User: The target is a DUF3785 domain-containing protein from Clostridium.

Target sequence: MIYKFKFEDKEYTLEEENLEYFANDENEELQEFDTEKVLELLSNSNEAEFQNAYYESCCSNCRAGKEEKKKVFDFLEFYFYAYGKNNKFITSSIDNQYDKKSFTRLNREGIVDKSYLVTVIVCKNCGMYSIEVEEFEL

Starting minibinder: NHGAPLSRDEFEYIADMLTLRFIRIVRRRLSPNTIPNLEALLRDVEGYLANARRQGQGAAVARFERLRDETRAALRRARQ

This is the structural model for those sequences.
């Protein structure tokens, strides 16, 4: 699975080969939710909107800004919700099949029982990216 | 817009999305746009809060009140 997007006239390509890490929630791991699922969701969504993010550590791959002694390093971020039941992925806030359904509604209907915040982080220089998943109470 | 009659399900969805918008603002470090973004978010939250109150939607009211308070606190911190 490959996901492409543009930001400020630069094209970024997210694929398995340029993933740095996938960090699932350490206590409430979301099963059946991996990099391929994330790329599929992003590719099928028209809601992904990456924004500038500024980190205190440089990209581990390209180290852009390290030799210049920068204190702040340039990344892109996108956040979305993932929803699970019994610690298995069911749907997300960017899943076009569940358009405009709240976590609370899905929970009331018995479809999901837990929500997670998903963060996709992209280095602006080399395009290496990471995915973080943490339980997030709605 | 915030003035339209909304169902319980619509208020719940809007609250989820405004919460996500809040997260995107406050987790961005060193952004020059934090204050204007929080100010815009606060206006939207207050609009939906007023609408939820007019509709008698108590759960939505409580949720928007919490988000309003969190947004105000974040705005105070950003202005220091």
């Amino acid at each position: 699975m490959i996901y492409k997007f543009k930001f400020e006239d630069k094209e970024y390509t997210l694929e398995e080969e340029n993933l740095e890490y996938f960090a699932n929630d350490e206590n409430e791991e979301l099963q059946e939710f991996d990099t391929e699922k994330v790329l599929e969701l992003l590719s099928n969504s028209n809601e992904a909107e990456f924004q500038n993010a500024y980190y205190e550590s440089c990209c581990s791959n390209c180290r852009a800004g390290k030799e210049e002694k920068k204190k702040v390093f340039d990344f892109l971020e996108f956040y979305f919700y993932a929803y699970g039941k019994n610690n298995k992925f069911i749907t997300s806030s960017i899943d076009n099949q569940y358009d405009k359904k709240s976590f609370t509604r899905l929970n009331r209907e018995g479809i999901v029982d837990k929500s997670y915040l998903v963060t996709v982080i992209v280095c602006k220089n080399c395009g290496m990216y990471s995915i973080e998943v943490e339980e997030f109470e709605l | 817009n915030h003035g339209a009659p909304l169902s319980r399900d619509e208020f719940e969805y809007i609250a989820d999305m405004l919460t996500l918008r809040f997260i995107r603002i406050v987790r961005r470090r060193l952004s020059p746009n934090t204050i204007p973004n929080l100010e815009a978010l606060l206006r939207d939250v207050e609009g939906y809060l007023a609408n939820a109150r007019r509709q008698g939607q108590g759960a939505a009211v409580a949720r928007f009140e919490r988000l309003r308070d969190e947004t105000r606190a974040a705005l105070r911190r950003a202005r220091q």

All structures and binding effects here are computed predictions, not measurements.

What does the binder edit D16->K do?

Reply: D16, in the binder's first helix, lies against target S102 and L138. Its side chain hydrogen-bonds to the backbone of target F103, and its own backbone to target Y81. The edit is predicted to be severely damaging. No reliable binding pose emerges, probably because lysine cannot accept the hydrogen bond from F103 and brings the opposite charge. The starting design remains the baseline.

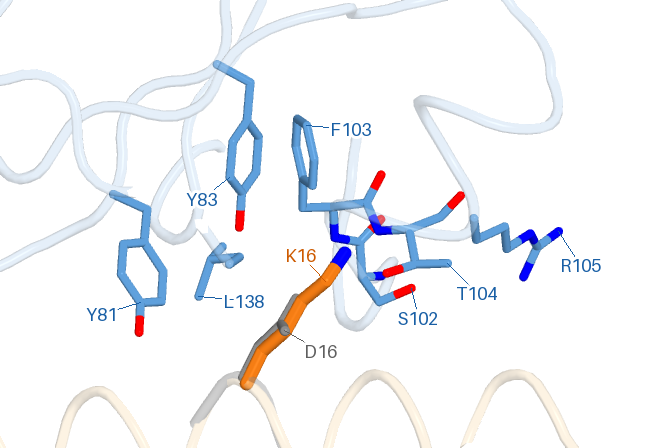
D16->K laid onto the baseline pose near target Y81, S102 and F103, with the old side chain gray, the new one orange and target residues blue. Here and below, any dashes link polar atoms that lie close in one sampled model; the text goes by what most predictions agree on, which may be fewer bonds.

User: What about R28->Y, in the loop after that helix?

Reply: R28 hydrogen-bonds to target Q51. The edit is predicted to be tolerated, with no real gain, and is not kept. Tyrosine rests against target Y55 instead, apparently an even trade.

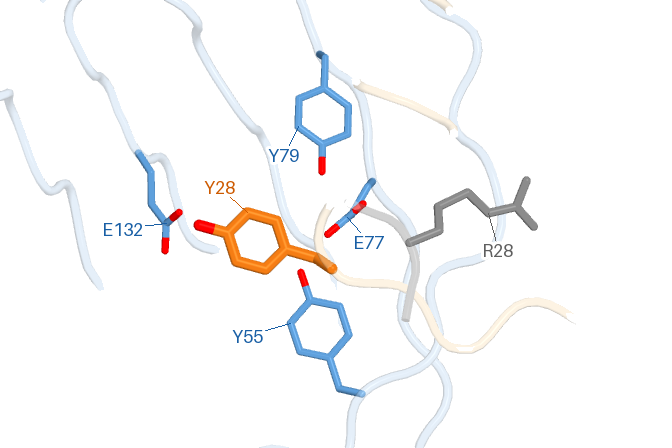
R28->Y near target Y55, E77 and Y79, with the old binder laid onto the new pose.

User: And R24->K + L30->A?

Reply: Helix residue R24 leans on target Y79, and loop residue L30 on target V72. Predicted binding is essentially unchanged, so the baseline stays. Lysine still meets Y79, while alanine only grazes target Y54 and V72. A new salt bridge from binder R29 to target E56 may offset the lost packing.

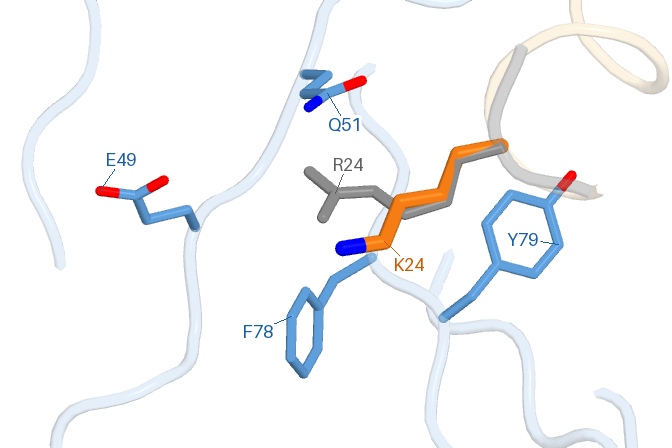
R24->K near target Q51 and Y79.

User: How does D16->L fare?

Reply: This replaces the aspartate bonded to the target's F103 backbone. The variant is expected to be a far weaker binder and is dropped. It has no dependable pose, suggesting that hydrophobic bulk cannot stand in for that polar contact.

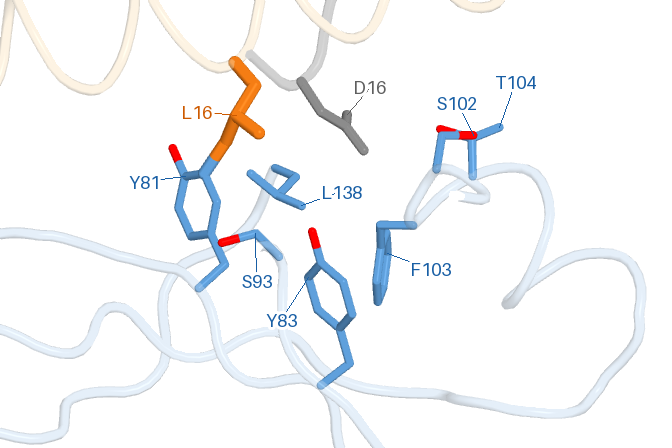
D16->L among target Y81, S102, F103 and L138.

User: What happens with L20->I?

Reply: L20, on the first helix, sits against target Y79, F80 and Y81, with its backbone hydrogen-bonded to Y81. The edit is predicted to be damaging and is left out. Isoleucine keeps all these contacts, so they do not explain the loss; branching nearer the backbone may suit the helix less well.

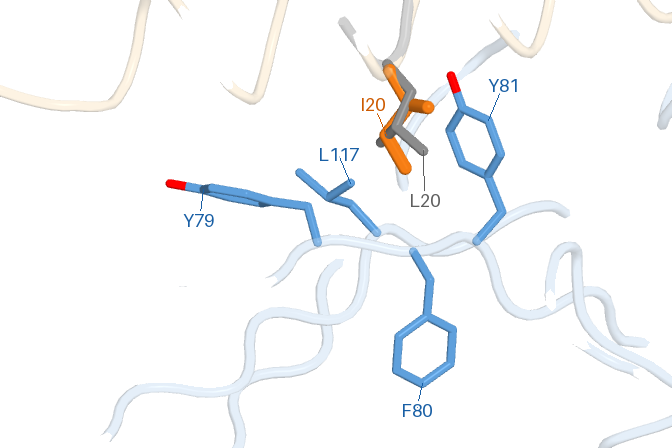
L20->I beside target Y79, F80 and Y81.

User: And E12->Q, earlier in that helix?

Reply: E12 forms a salt bridge with target R108, hydrogen-bonds to target S102 and touches target T104. A weaker binder is expected, so E12 stays. Glutamine touches and hydrogen-bonds to T104 but loses the other links. The negative charge probably matters beside R108.

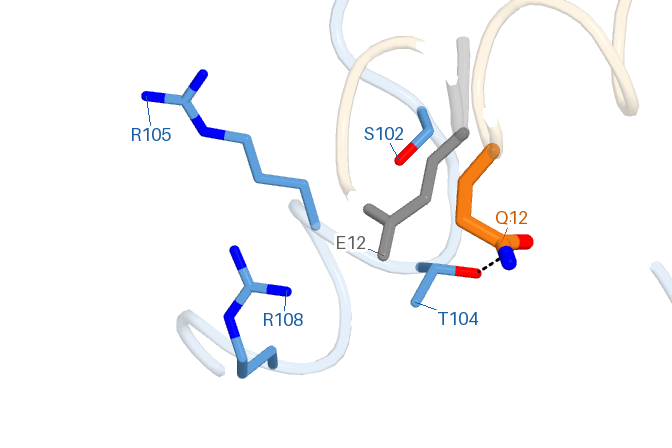
E12->Q near target S102, T104 and R108.

User: What comes of D9->I + L30->R?

Reply: D9, on the first helix, forms salt bridges with target R105 and R108, while L30 touches target V72. The pair is predicted to be highly damaging and is discarded. No trustworthy pose is found. Losing an acid beside those arginines is a plausible cause, but the two edits' effects cannot be separated.

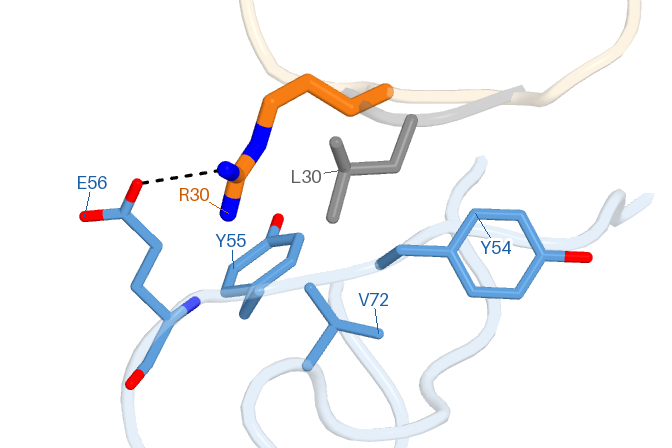
L30->R near target Y54, Y55, E56 and V72.

User: How about L20->I + L30->F?

Reply: L20 covers target Y79, F80 and Y81, and L30 meets target V72. This variant is expected to bind more weakly, and the baseline holds. I20 exchanges F80 for target L117, and F30 lies on target Y54. Since L20->I alone also lowers predicted binding, the phenylalanine need not be responsible.

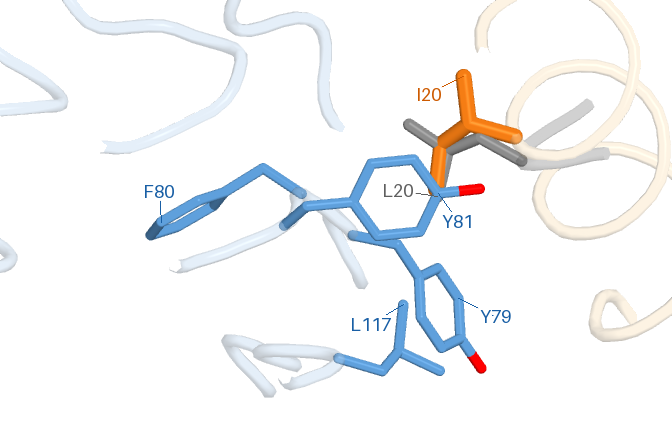
L20->I among target Y79, F80, Y81 and L117.

User: What does R27->K do?

Reply: R27, at the end of the first helix, touches target Y79 and forms a salt bridge with target E134. The edit is predicted to be neutral and is not adopted. Lysine preserves both interactions, so either long, positive side chain seems to serve.

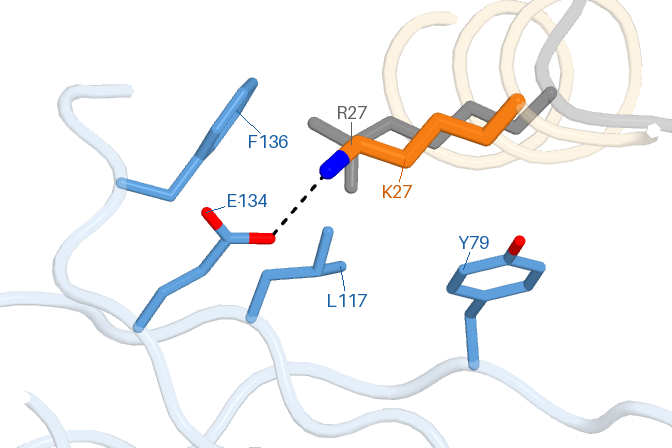
R27->K beside target Y79 and E134.

User: And D16->N + R63->S?

Reply: D16 bonds to the target's F103 backbone, whereas R63, in the third helix, only brushes target T104 and L138. A much weaker binder is expected, and neither edit is kept. The variant cannot be placed with confidence. Asparagine is close to aspartate in shape, which hints that the charge matters, though R63->S may contribute.

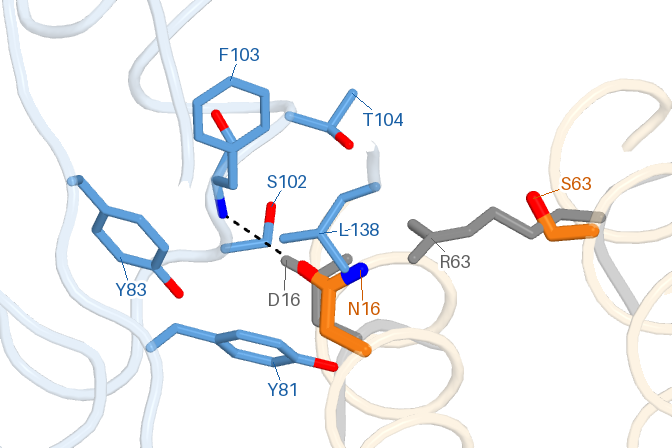
D16->N + R63->S near target F103, T104 and L138.

User: What about D16->I?

Reply: The aspartate again starts between target S102 and L138, bonded to the target's F103 backbone. The edit is predicted to be very damaging, so D16 stays. No convincing pose results. Every replacement tried here removes the carboxylate, which likely anchors the helix by accepting a hydrogen bond from a backbone NH.

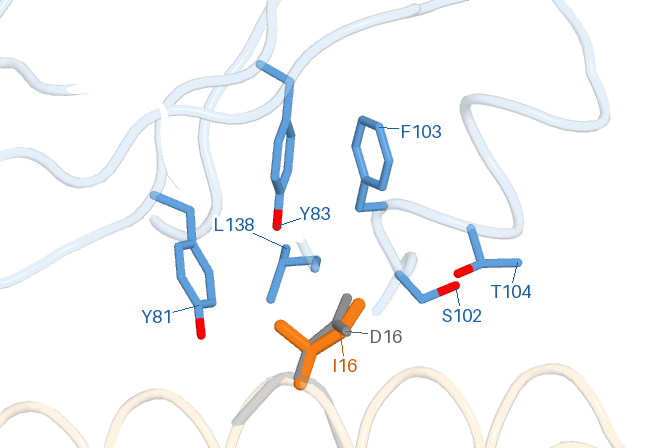
D16->I laid onto the baseline pose near target S102, F103 and L138.

User: How does Y13->S turn out?

Reply: Y13, on the first helix, rests on target K100. The edit is predicted to be damaging and is set aside. Serine scarcely reaches target K100 and S102, and packing is also lost between binder D16 and target S102 and between binder M17 and target Y81. The large ring may help seat this whole stretch.

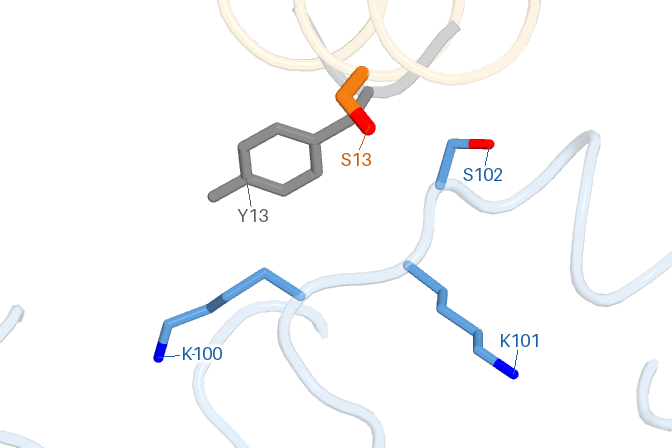
Y13->S near target K100, K101 and S102.

User: And T19->I?

Reply: T19, on the same helix, touches target F136. The edit is predicted to be advantageous, and this variant becomes the baseline. Isoleucine keeps F136 and also reaches target L138. Trading a hydroxyl for more hydrocarbon probably suits these nonpolar neighbours.

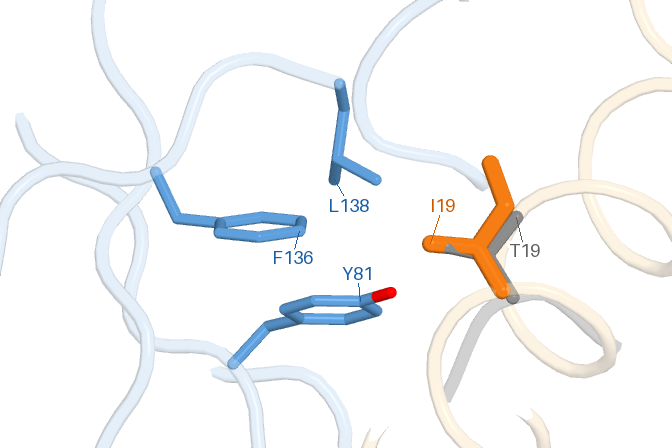
T19->I beside target Y81, F136 and L138.

User: What happens with I23->V + R24->V?

Reply: In this baseline, helix residue I23 contacts target Y79, L117 and F136, while R24 lies on Y79 and hydrogen-bonds to its backbone. The variant is expected to be a stronger binder, and both edits join T19->I in the baseline.

V23 retains only F136, and V24 touches Y79 without the hydrogen bond. Binder R27 and R28 stop packing against target Y79 and Q51, respectively. However, R28 gains contact with target A53 and a salt bridge to target E77, and binder L30 reaches target Y55. Smaller side chains may let the loop settle closer, though neither edit can be credited alone.

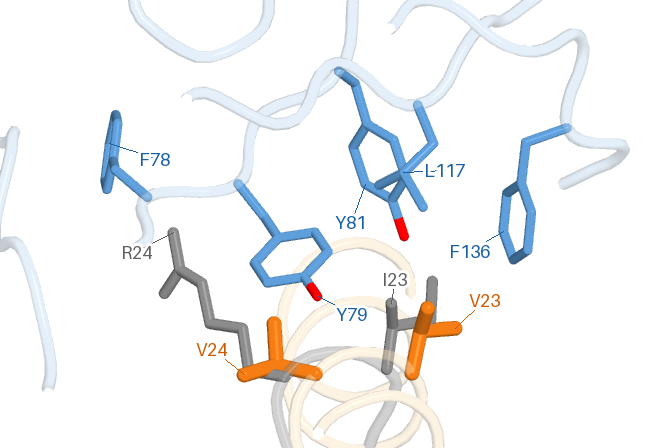
I23->V + R24->V near target Y79, L117 and F136.

User: How about R28->N?

Reply: R28 now hydrogen-bonds to target Q51 and the target's N52 backbone, besides meeting A53 and E77. The edit is predicted to be advantageous and enters the baseline. Asparagine gives up Q51 and E77, keeps N52 and A53, and adds a hydrogen bond to the target's Y54 backbone. A short amide, able both to donate and to accept, plausibly matches this strand's backbone better than flexible arginine does.

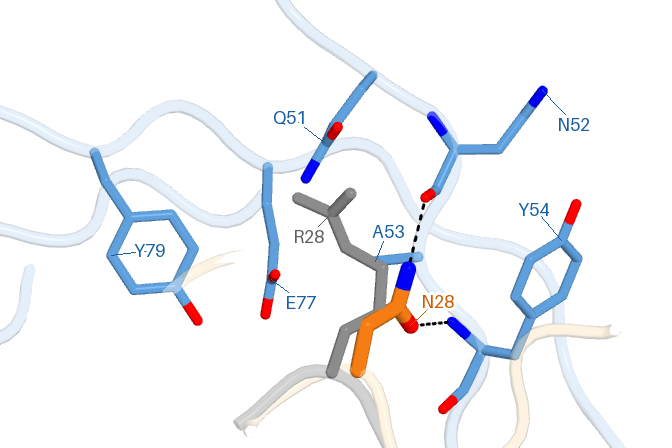
R28->N beside target N52, A53 and Y54.

User: And V24->A?

Reply: V24 rests against target Y79. The edit is predicted to be tolerated, with binding about level, so V24 stays. Alanine still touches Y79, and its backbone hydrogen-bonds to target Q51. Binder L20 regains target F80, and binder V23 and R27 reach Y79. The contacts do not explain why these additions bring no benefit.

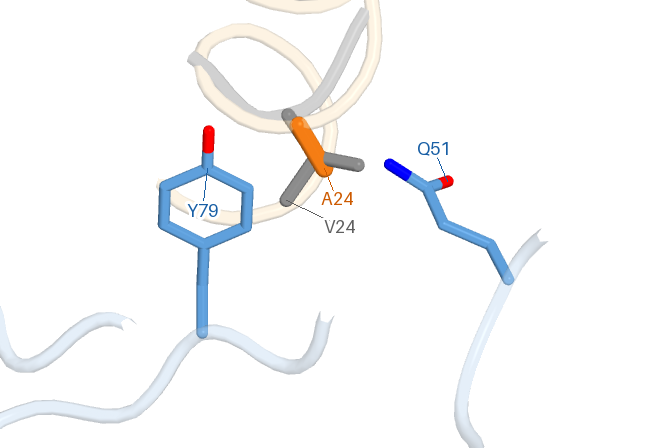
V24->A near target Q51 and Y79.

User: Which design comes out best overall?

Reply: The one carrying T19->I + I23->V + R24->V + R28->N. It is expected to be a far stronger binder than the start, and its interface is modelled with confidence.

Final sequence: NHGAPLSRDEFEYIADMLILRFVVIVRNRLSPNTIPNLEALLRDVEGYLANARRQGQGAAVARFERLRDETRAALRRARQ

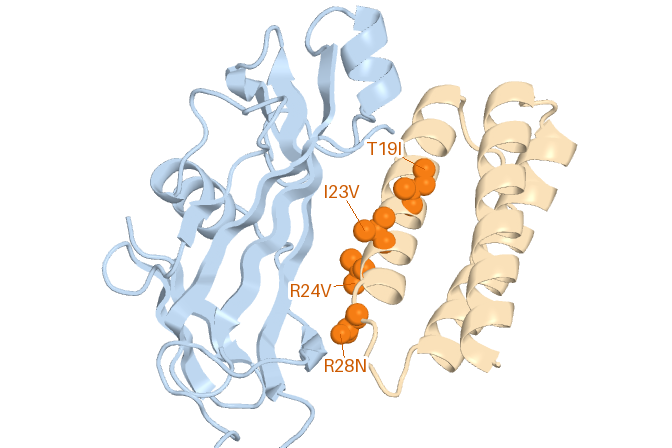
The whole final complex, with the target pale blue, the binder pale orange and side chains that differ from the start as orange spheres.

User: What does this target want from a binder?

Reply: The predictions favor a helix that is acidic early on and nonpolar further along. Binder D9 and E12 face target R105 and R108, and D16 engages the target's F103 backbone. Tyrosine does better than serine at binder position 13, against target K100.

Along the nonpolar stretch, they favor isoleucine at 19 against target F136 and L138, leucine at 20 against target Y79 and Y81, and valines at 23 and 24 as a pair, with alanine also tolerated at 24. Arginine or lysine at 27 can pair with target E134. In the binder's loop, asparagine at 28 suits the backbone of target N52 and Y54, while L30 lies against target Y54, Y55 and V72.

Above all, the predictions argue against replacing binder D16. They also disfavor neutralizing E12, shrinking Y13 to serine, putting isoleucine at 20, and combining D9->I + L30->R.